The target was 30S ribosomal protein S16 from Candidatus Amesbacteria.

Target sequence: MLTIRLAPTGKKGRIQYRISVVENKSKLTGDPVEVLGFYNPHDKQLQCNQDRLKYWVSKGAVVSSKVKSLCLTS

Starting nanobody (VHH), numbered sequentially along the chain: QVQLQESGGGLVQAGGSLRLSCAASGRTSSIIEYGWFRQAPGKEREFVTAIHLIFDTINYADSVKGRFTISRDNAKNTAYLQMNSLKPEDTAVYYCAGLAPKLGVIVTLKDYWGQGTQVTVSS

The predicted pose of the binder on its target:
Amino acid sequence: MLTIRLAPTGKKGRIQYRISVVENKSKLTGDPVEVLGFYNPHDKQLQCNQDRLKYWVSKGAVVSSKVKSLCLTS
Amino acid sequence: QVQLQESGGGLVQAGGSLRLSCAASGRTSSIIEYGWFRQAPGKEREFVTAIHLIFDTINYADSVKGRFTISRDNAKNTAYLQMNSLKPEDTAVYYCAGLAPKLGVIVTLKDYWGQGTQVTVSS
């Protein structure tokens, strides 16, 4: 099952997120199929490739609620 | 597409309390963060507090911890700042800020600001 979710990265206290398409069922492992962008809550920076996100949704990927809020809510 | 309007400012004696409101209108469902900032005359605008709606986290500036509380009412699209134990040093124009995605081929963040409300704390 493909999901699109936030993958944490960075140091404790300054966590950033990759917006990632992942195949693996486990939340603990797995390289992403594609990285669609990033979200830095500390610097208030977001980049999310909406076209690639919509492509993966058309292929059956399930979008997490957090990614939906960042990339799809208007 | 988002407008913010602060209210609740005024004159209060040291040790007193005020509650500020920030009413959001427009595309309010897209807001992911509310923040409060303040600016005293001749000083740079400084961060006071923020509430992140996606992660349900709150941050306070050290100078207001324990005295100020941020909250929100999603049904009313309103953020609040409860200010207790006010000091003359809290005198400033208080601004509400909202942060929301701007949709497009590459989605980015856009900040929105209110016009500010004056808080004056007399000694």
């Amino acid at each position: 099952m493909l999901t699109i979710r936030l993958a944490p990265t960075g140091k404790k206290g300054r966590i950033q997120y990759r917006i990632s398409v992942v195949e693996n069922k486990s939340k603990l492992t797995g390289d992403p199929v594609e990285v669609l962008g990033f979200y830095n809550p500390h610097d208030k920076q977001l980049q999310c490739n909406q076209d690639r996100l919509k492509y993966w949704v058309s292929k059956g990927a399930v979008v997490s609620s957090k990614v939906k809020s960042l990339c799809l809510t208007s | 597409q988002v407008q913010l309007q602060e209210s609740g400012g005024g004159l209060v004696q040291a040790g007193g309390s005020l509650r500020l409101s920030c009413a959001a209108s427009g595309r309010t469902s897209s807001i992911i963060e509310y923040g409060w900032f303040r600016q005293a005359p001749g000083k740079e605008r400084e961060f006071v507090t923020a509430i992140h709606l996606i992660f349900d986290t709150i941050n306070y500036a050290d100078s207001v911890k324990g005295r100020f509380t941020i909250s929100r009412d999603n049904a009313k699209n309103t953020a609040y700042l409860q200010m207790n134990s006010l000091k003359p040093e809290d005198t400033a124009v208080y601004y509400c800020a909202g942060l929301a995605p701007k949709l497009g081929v590459i989605v980015t963040l856009k900040d929105y600001w209110g016009q500010g409300t004056q808080v004056t704390v007399s000694s």

All structures and changes in binding reported here were predicted by computation, not measured.

In round 1, predicted affinity following p.Ile32Val and p.Pro101Phe decreased sharply from that of the starting baseline. Binder Ile32 in CDR1 had grazed target Tyr39, Ser69 and Leu70, and Pro101 in CDR3 had rested against Leu70. The variant could not be placed reliably on the target. A bulky phenyl ring may have crowded the helix bearing Leu70, but the two mutations were not separated.

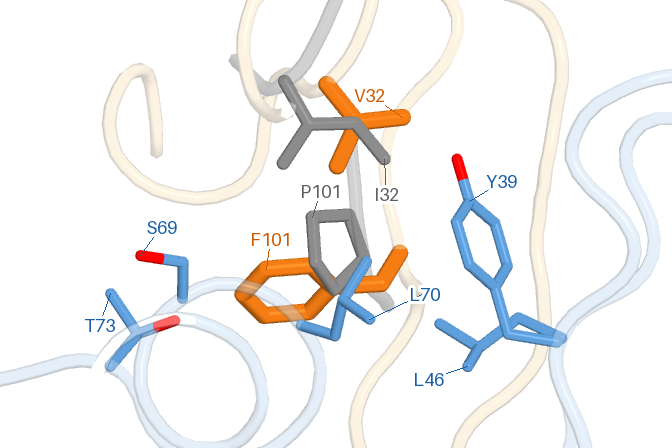
Close-up of p.Pro101Phe and p.Ile32Val near target Tyr39, Ser69 and Leu70, with old side chains in gray, new ones in orange and target residues in blue. Only one of the repeated predictions is pictured each time, with dashes for its possible hydrogen bonds; the text counts only contacts that most of the models share.

In round 2, judged against the baseline, p.Val105Pro with p.Thr108Ser conferred essentially no change in predicted binding. CDR3 position 105 kept its main-chain hydrogen bond to target Gln50, and position 108 still only brushed Leu46, although binder Leu109 lost contact with Tyr39 and Gln45. A bond made through the backbone plausibly left some freedom in the side chain. The pair was not retained.

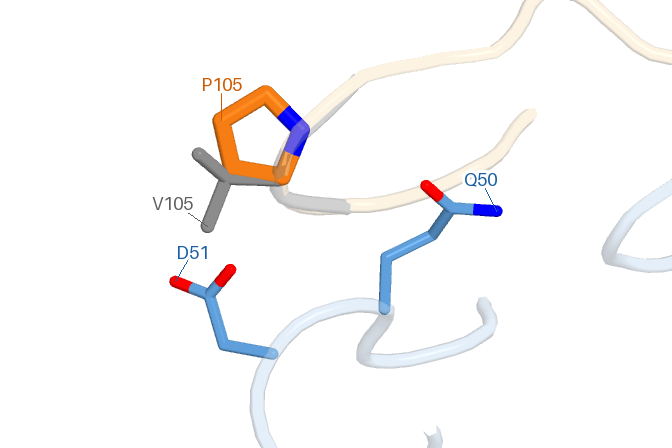
Close-up of p.Val105Pro with target Gln50 and Asp51.

In round 3, modelling indicated that p.Leu103Glu with p.Gly104Ala may render the binder far less potent at binding than the baseline. In CDR3, Leu103 had lain against target Leu72 and Ser74, with Gly104 at the fringe of Gln50. No dependable complex emerged. Either a charge replacing a hydrophobic contact or the loss of glycine's flexibility could have been responsible.

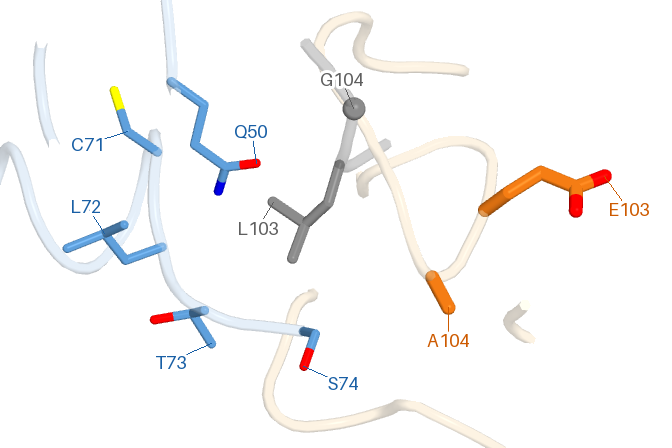
Close-up of p.Leu103Glu and p.Gly104Ala, superposed on the baseline pose, with target Gln50, Leu72 and Ser74.

In round 4, p.Phe55Ile with p.Pro101Thr was predicted to be beneficial for binding, and the variant became the baseline. In CDR2, Phe55 had covered target Leu6, Tyr17, Tyr39 and Lys66, whereas Ile55 reached only Tyr17 and Pro41. Thr101 preserved the Leu70 contact. Binder Ile32, Ile54 and Leu103 gained packing on Leu70, Tyr39 and Thr73, respectively, while Ser30 left Thr73 and Ser74 and His52 lost its hydrogen bond to Tyr39. These mixed changes did not reveal which mutation helped.

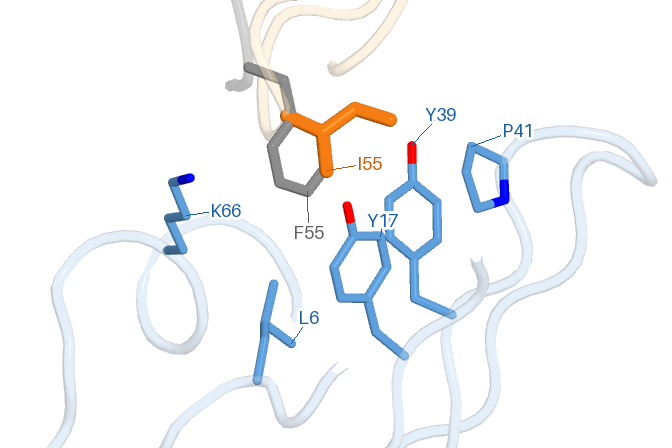
Close-up of p.Phe55Ile with target Leu6, Tyr17, Tyr39, Pro41 and Lys66.

In round 5, computed affinity following p.Glu33Gln and p.Thr101Val fell far below the baseline. Binder Glu33 in CDR1 had formed a salt bridge with target Lys44, and Thr101 had contacted Leu70; the variant had no credible binding mode. Neutral glutamine cannot form that ion pair, and valine lacks threonine's hydroxyl, so either mutation might have contributed.

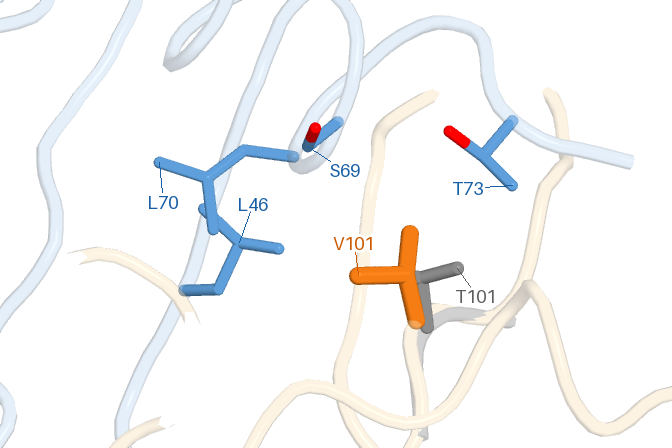
Close-up of p.Thr101Val, superposed on the baseline pose, with target Leu46, Ser69, Leu70 and Thr73.

In round 6, p.Val107Leu conferred greatly diminished predicted binding relative to the baseline. CDR3 Val107 had paired its backbone with that of target Cys48 while its side chain nestled against Cys48, Gln50 and Cys71. With leucine, the placement became uncertain. The site appeared to need a compact residue, and valine's β-branching may also have favored the extended backbone used to pair with a target strand.

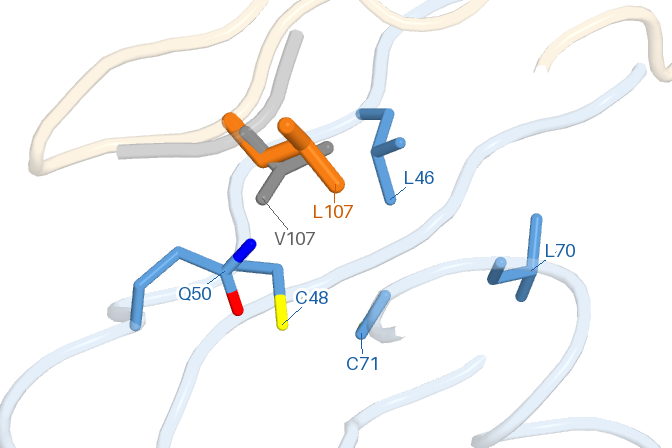
Close-up of p.Val107Leu with target Cys48, Gln50 and Cys71.

In round 7, the calculations suggested that p.Ile106Val with p.Leu109Tyr may leave the binder much less potent at binding than the baseline. These CDR3 residues had lain along a target strand, Ile106 on Gln47 and Asn49, and Leu109 on Lys44, Gln45 and Leu46. No reliable pose was obtained. Shortening the first side chain or enlarging the second could have spoiled the fit.

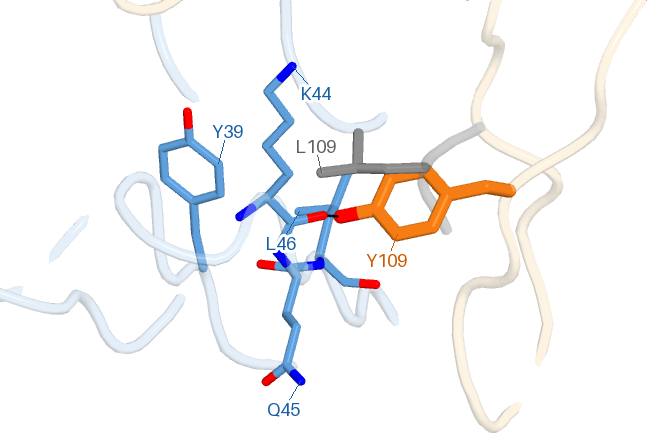
Close-up of p.Leu109Tyr with target Tyr39, Lys44, Gln45 and Leu46.

In round 8, p.Thr101Ile with p.Leu109Phe was very harmful to predicted binding. The baseline contacts of binder Thr101 with target Leu70, and of Leu109 with Lys44 to Leu46, gave way to an unresolved interface. Both replacements were larger and nonpolar, suggesting that added hydrophobic bulk was unsuitable at one or both sites.

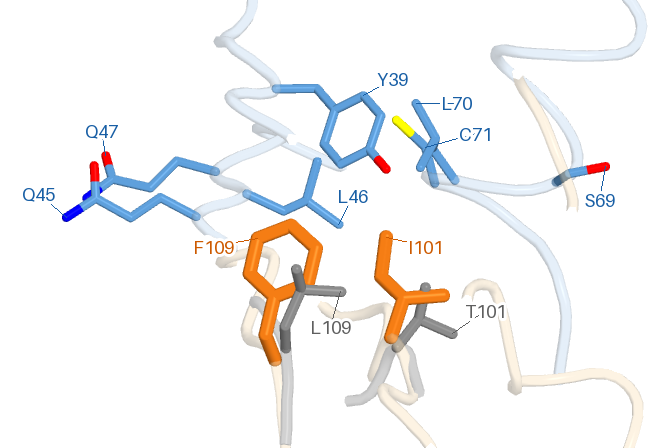
Close-up of p.Leu109Phe and p.Thr101Ile, superposed on the baseline pose, with target Tyr39, Gln45, Leu46 and Leu70.

In round 9, predicted affinity following p.Ile55Phe and p.Val105Pro increased over the baseline, and both mutations were carried forward. The restored binder Phe55 gave up target Pro41 and again spanned Leu6, Tyr17, Tyr39 and Lys66, while Pro105 kept the backbone bond to Gln50. Binder His52 lay against Tyr39 and hydrogen-bonded to it again, and Ile54 shifted from Tyr39 to Ser69. The packing that Ile32 and Leu103 had gained in round 4 was lost. Since Pro105 had been part of a neutral pair, the broad aromatic contact was the likelier source of the gain, though it was not isolated. That reading would also point to Thr101 as the helpful mutation in round 4.

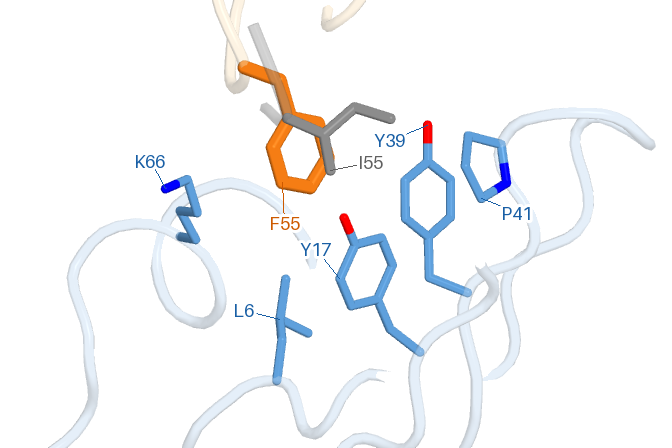
Close-up of p.Ile55Phe with target Leu6, Tyr17, Tyr39, Pro41 and Lys66.

In round 10, judged against the new baseline, p.Leu109Tyr conferred severely diminished binding in the model. Binder Leu109 had fitted against target Tyr39, Lys44, Gln45 and Leu46, but the tyrosine variant found no convincing position. The rigid ring probably did not fit the space, and this mutation could by itself have accounted for round 7.

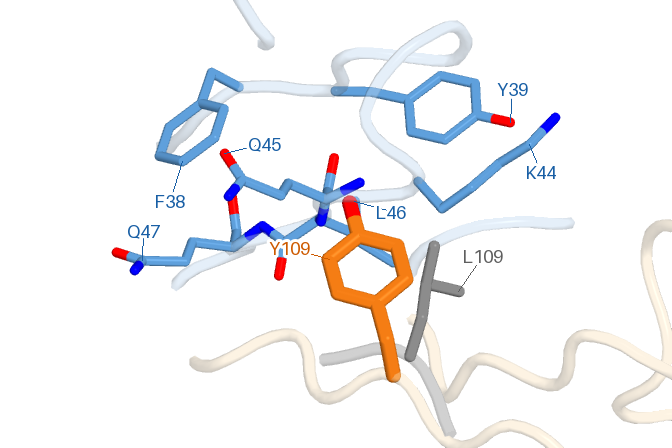
Close-up of p.Leu109Tyr, superposed on the baseline pose, with target Tyr39, Lys44, Gln45 and Leu46.

In round 11, the prediction was that p.Thr101Val may render the binder far less potent at binding than the baseline. Valine still touched target Leu70, so the contacts did not explain the loss. Because the two side chains are similar in shape, the threonine hydroxyl may have mattered, perhaps for solvation or loop conformation. It followed that round 5 could not be blamed on losing the salt bridge alone.

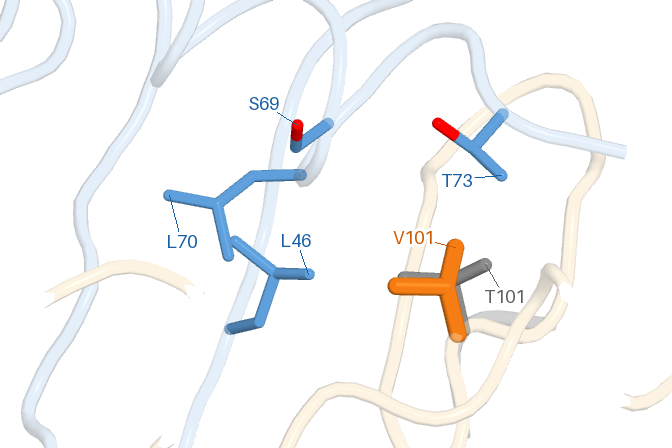
Close-up of p.Thr101Val with target Leu46, Ser69, Leu70 and Thr73.

In round 12, p.Pro105Glu with p.Val107Lys was computed to be highly harmful for binding. Binder Pro105 and Val107 had made backbone hydrogen bonds to target Gln50 and Cys48, respectively, with the valine side chain against Gln50 and Cys71. No trustworthy complex remained. A long, charged lysine seemed ill suited to a site that had not accommodated leucine, although the glutamate may have added to the loss.

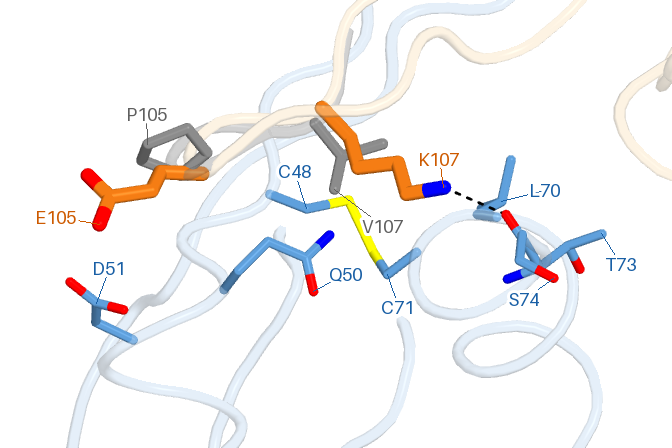
Close-up of p.Val107Lys and p.Pro105Glu with target Cys48, Gln50, Asp51 and Cys71.

In round 13, modelled affinity following p.Leu109Arg dropped steeply from the baseline. The binder leucine's fit against target Tyr39 and Lys44 to Leu46 was replaced by no well-defined arrangement. Arginine presumably brought both excess length and a positive charge to a largely nonpolar contact beside Lys44.

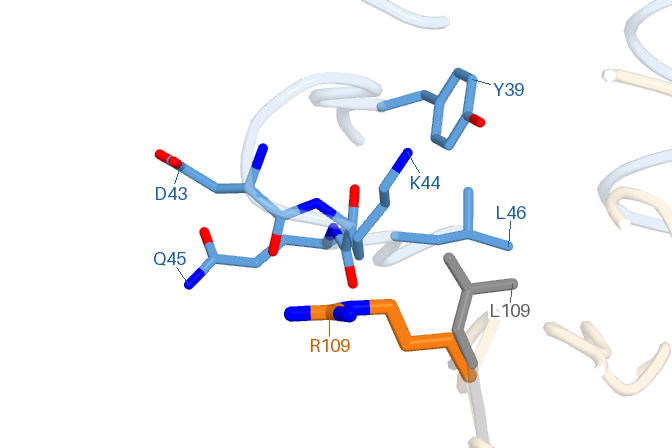
Close-up of p.Leu109Arg, superposed on the baseline pose, with target Tyr39, Asp43, Lys44 and Leu46.

In round 14, p.Leu109Gly conferred much weaker predicted binding than the baseline, and the binder again could not be positioned with confidence. Glycine removed the side chain that had met target Tyr39, Lys44, Gln45 and Leu46, and probably loosened the loop. The site thus appeared to need filling as well as freedom from clashes.

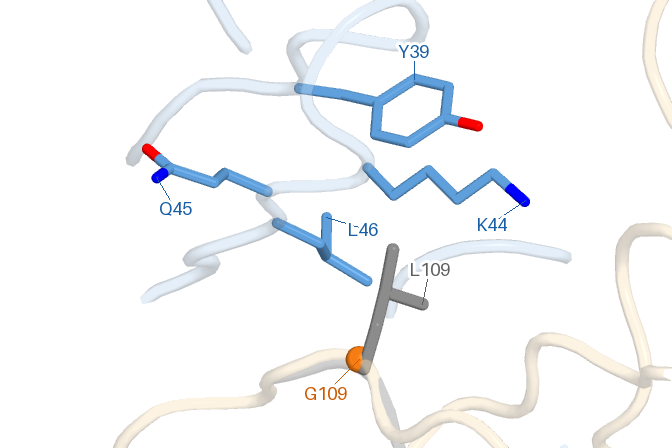
Close-up of p.Leu109Gly with target Tyr39, Lys44, Gln45 and Leu46.

In round 15, modelling suggested that p.Leu109Ile may make the binder less potent at binding than the baseline, though by less than the other replacements at this position. Ile109 stayed on target Lys44, Gln45 and Leu46 but no longer reached Tyr39. That contact had also lapsed without penalty in round 2, so it was an incomplete explanation. Leucine's particular branching seemed to matter beyond its size and hydrophobicity.

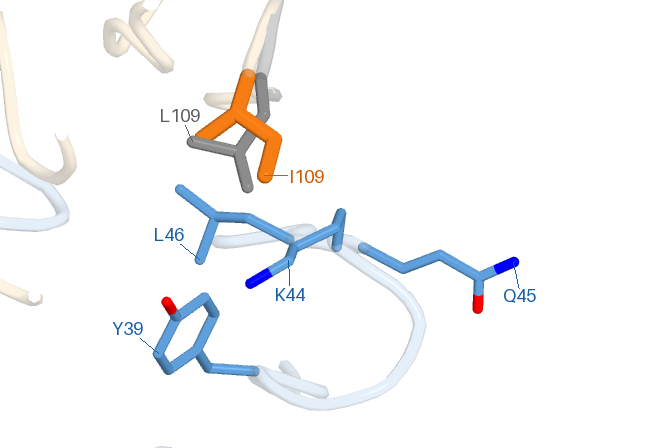
Close-up of p.Leu109Ile with target Tyr39, Lys44, Gln45 and Leu46.

In round 16, p.Ser29Thr with p.Ile106His was strongly harmful to expected binding. Binder Thr29 in CDR1 preserved serine's hydrogen bond to the backbone of target Ser74, and Leu103 gained contact with Thr73. His106, however, kept only Asn49 and lost Gln47. Poorer coverage of the strand by the more polar imidazole was a plausible cause, but neither mutation was tested alone.

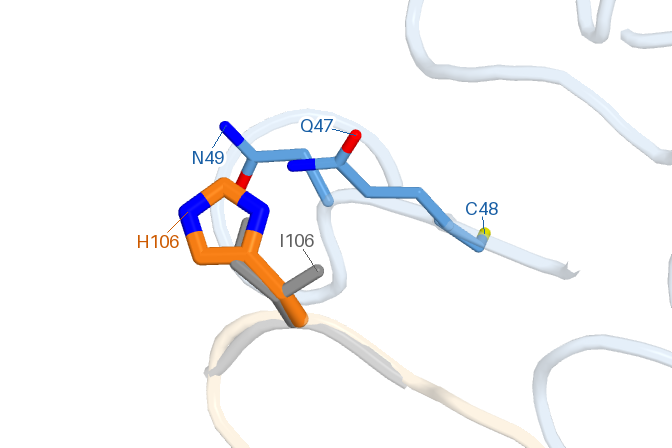
Close-up of p.Ile106His with target Gln47, Cys48 and Asn49.

In round 17, predicted affinity following p.His52Asn increased relative to the baseline, and the mutation was retained. CDR2 Asn52 kept the hydrogen bond to target Tyr39 without the packing that histidine had made there. Binder Ile32 gained contact with Leu70 and Leu103 with Thr73, while Ile54 lost Ser69. The smaller amide may have preserved the polar interaction while letting neighboring loops settle against the target.

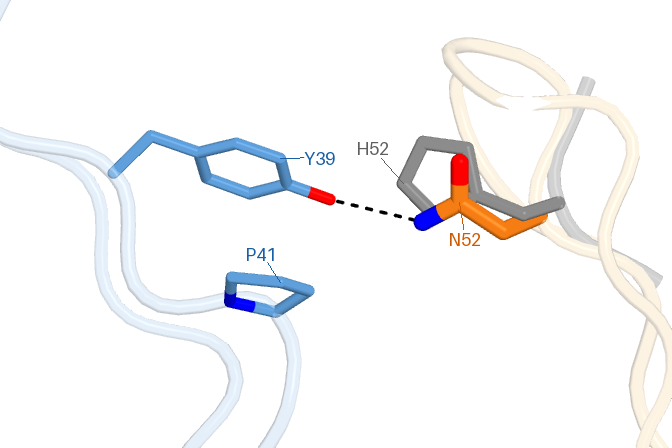
Close-up of p.His52Asn with target Tyr39 and Pro41.

The best design overall carried p.His52Asn, p.Pro101Thr and p.Val105Pro. It had a confidently modelled interface and was predicted to bind far better than the starting nanobody.

Final sequence: QVQLQESGGGLVQAGGSLRLSCAASGRTSSIIEYGWFRQAPGKEREFVTAINLIFDTINYADSVKGRFTISRDNAKNTAYLQMNSLKPEDTAVYYCAGLATKLGPIVTLKDYWGQGTQVTVSS

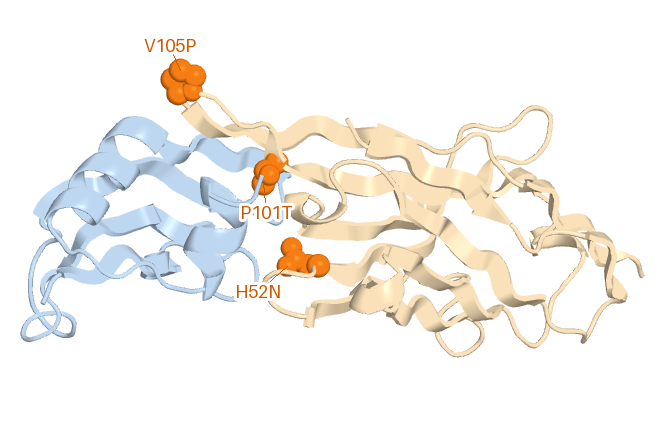
The final complex, with the target in pale blue, the binder in pale orange and side chains differing from the start as orange spheres.

Overall, the predictions favored a CDR3 fitted closely along the target strand from Lys44 to Asn49, with backbone hydrogen bonds to Cys48 and Gln50. On the binder, this called for compact Val107 beside target Cys48 and Cys71, Leu109 against Lys44 to Leu46, and probably Ile106 over Gln47 and Asn49. Position 105 accepted valine or proline. Beside target Leu70, small, polar Thr101 was favored over its nonpolar counterpart, valine.

Around target Tyr39, the predictions favored a small hydrogen-bonding residue at binder position 52 and, with less certainty, an aromatic Phe55 extending to Leu6, Tyr17 and Lys66. The best model also kept binder Glu33 paired with target Lys44, Ile32 and Ile54 on Leu70, and Ser29 and Leu103 at the target's C-terminus, although none was tested individually. The changes to avoid were extra length at position 107, valine at 101, and bulk, charge, truncation or altered branching at 109. Charged replacements at 103, 105 and 107 were also disfavored, though only as parts of double mutations.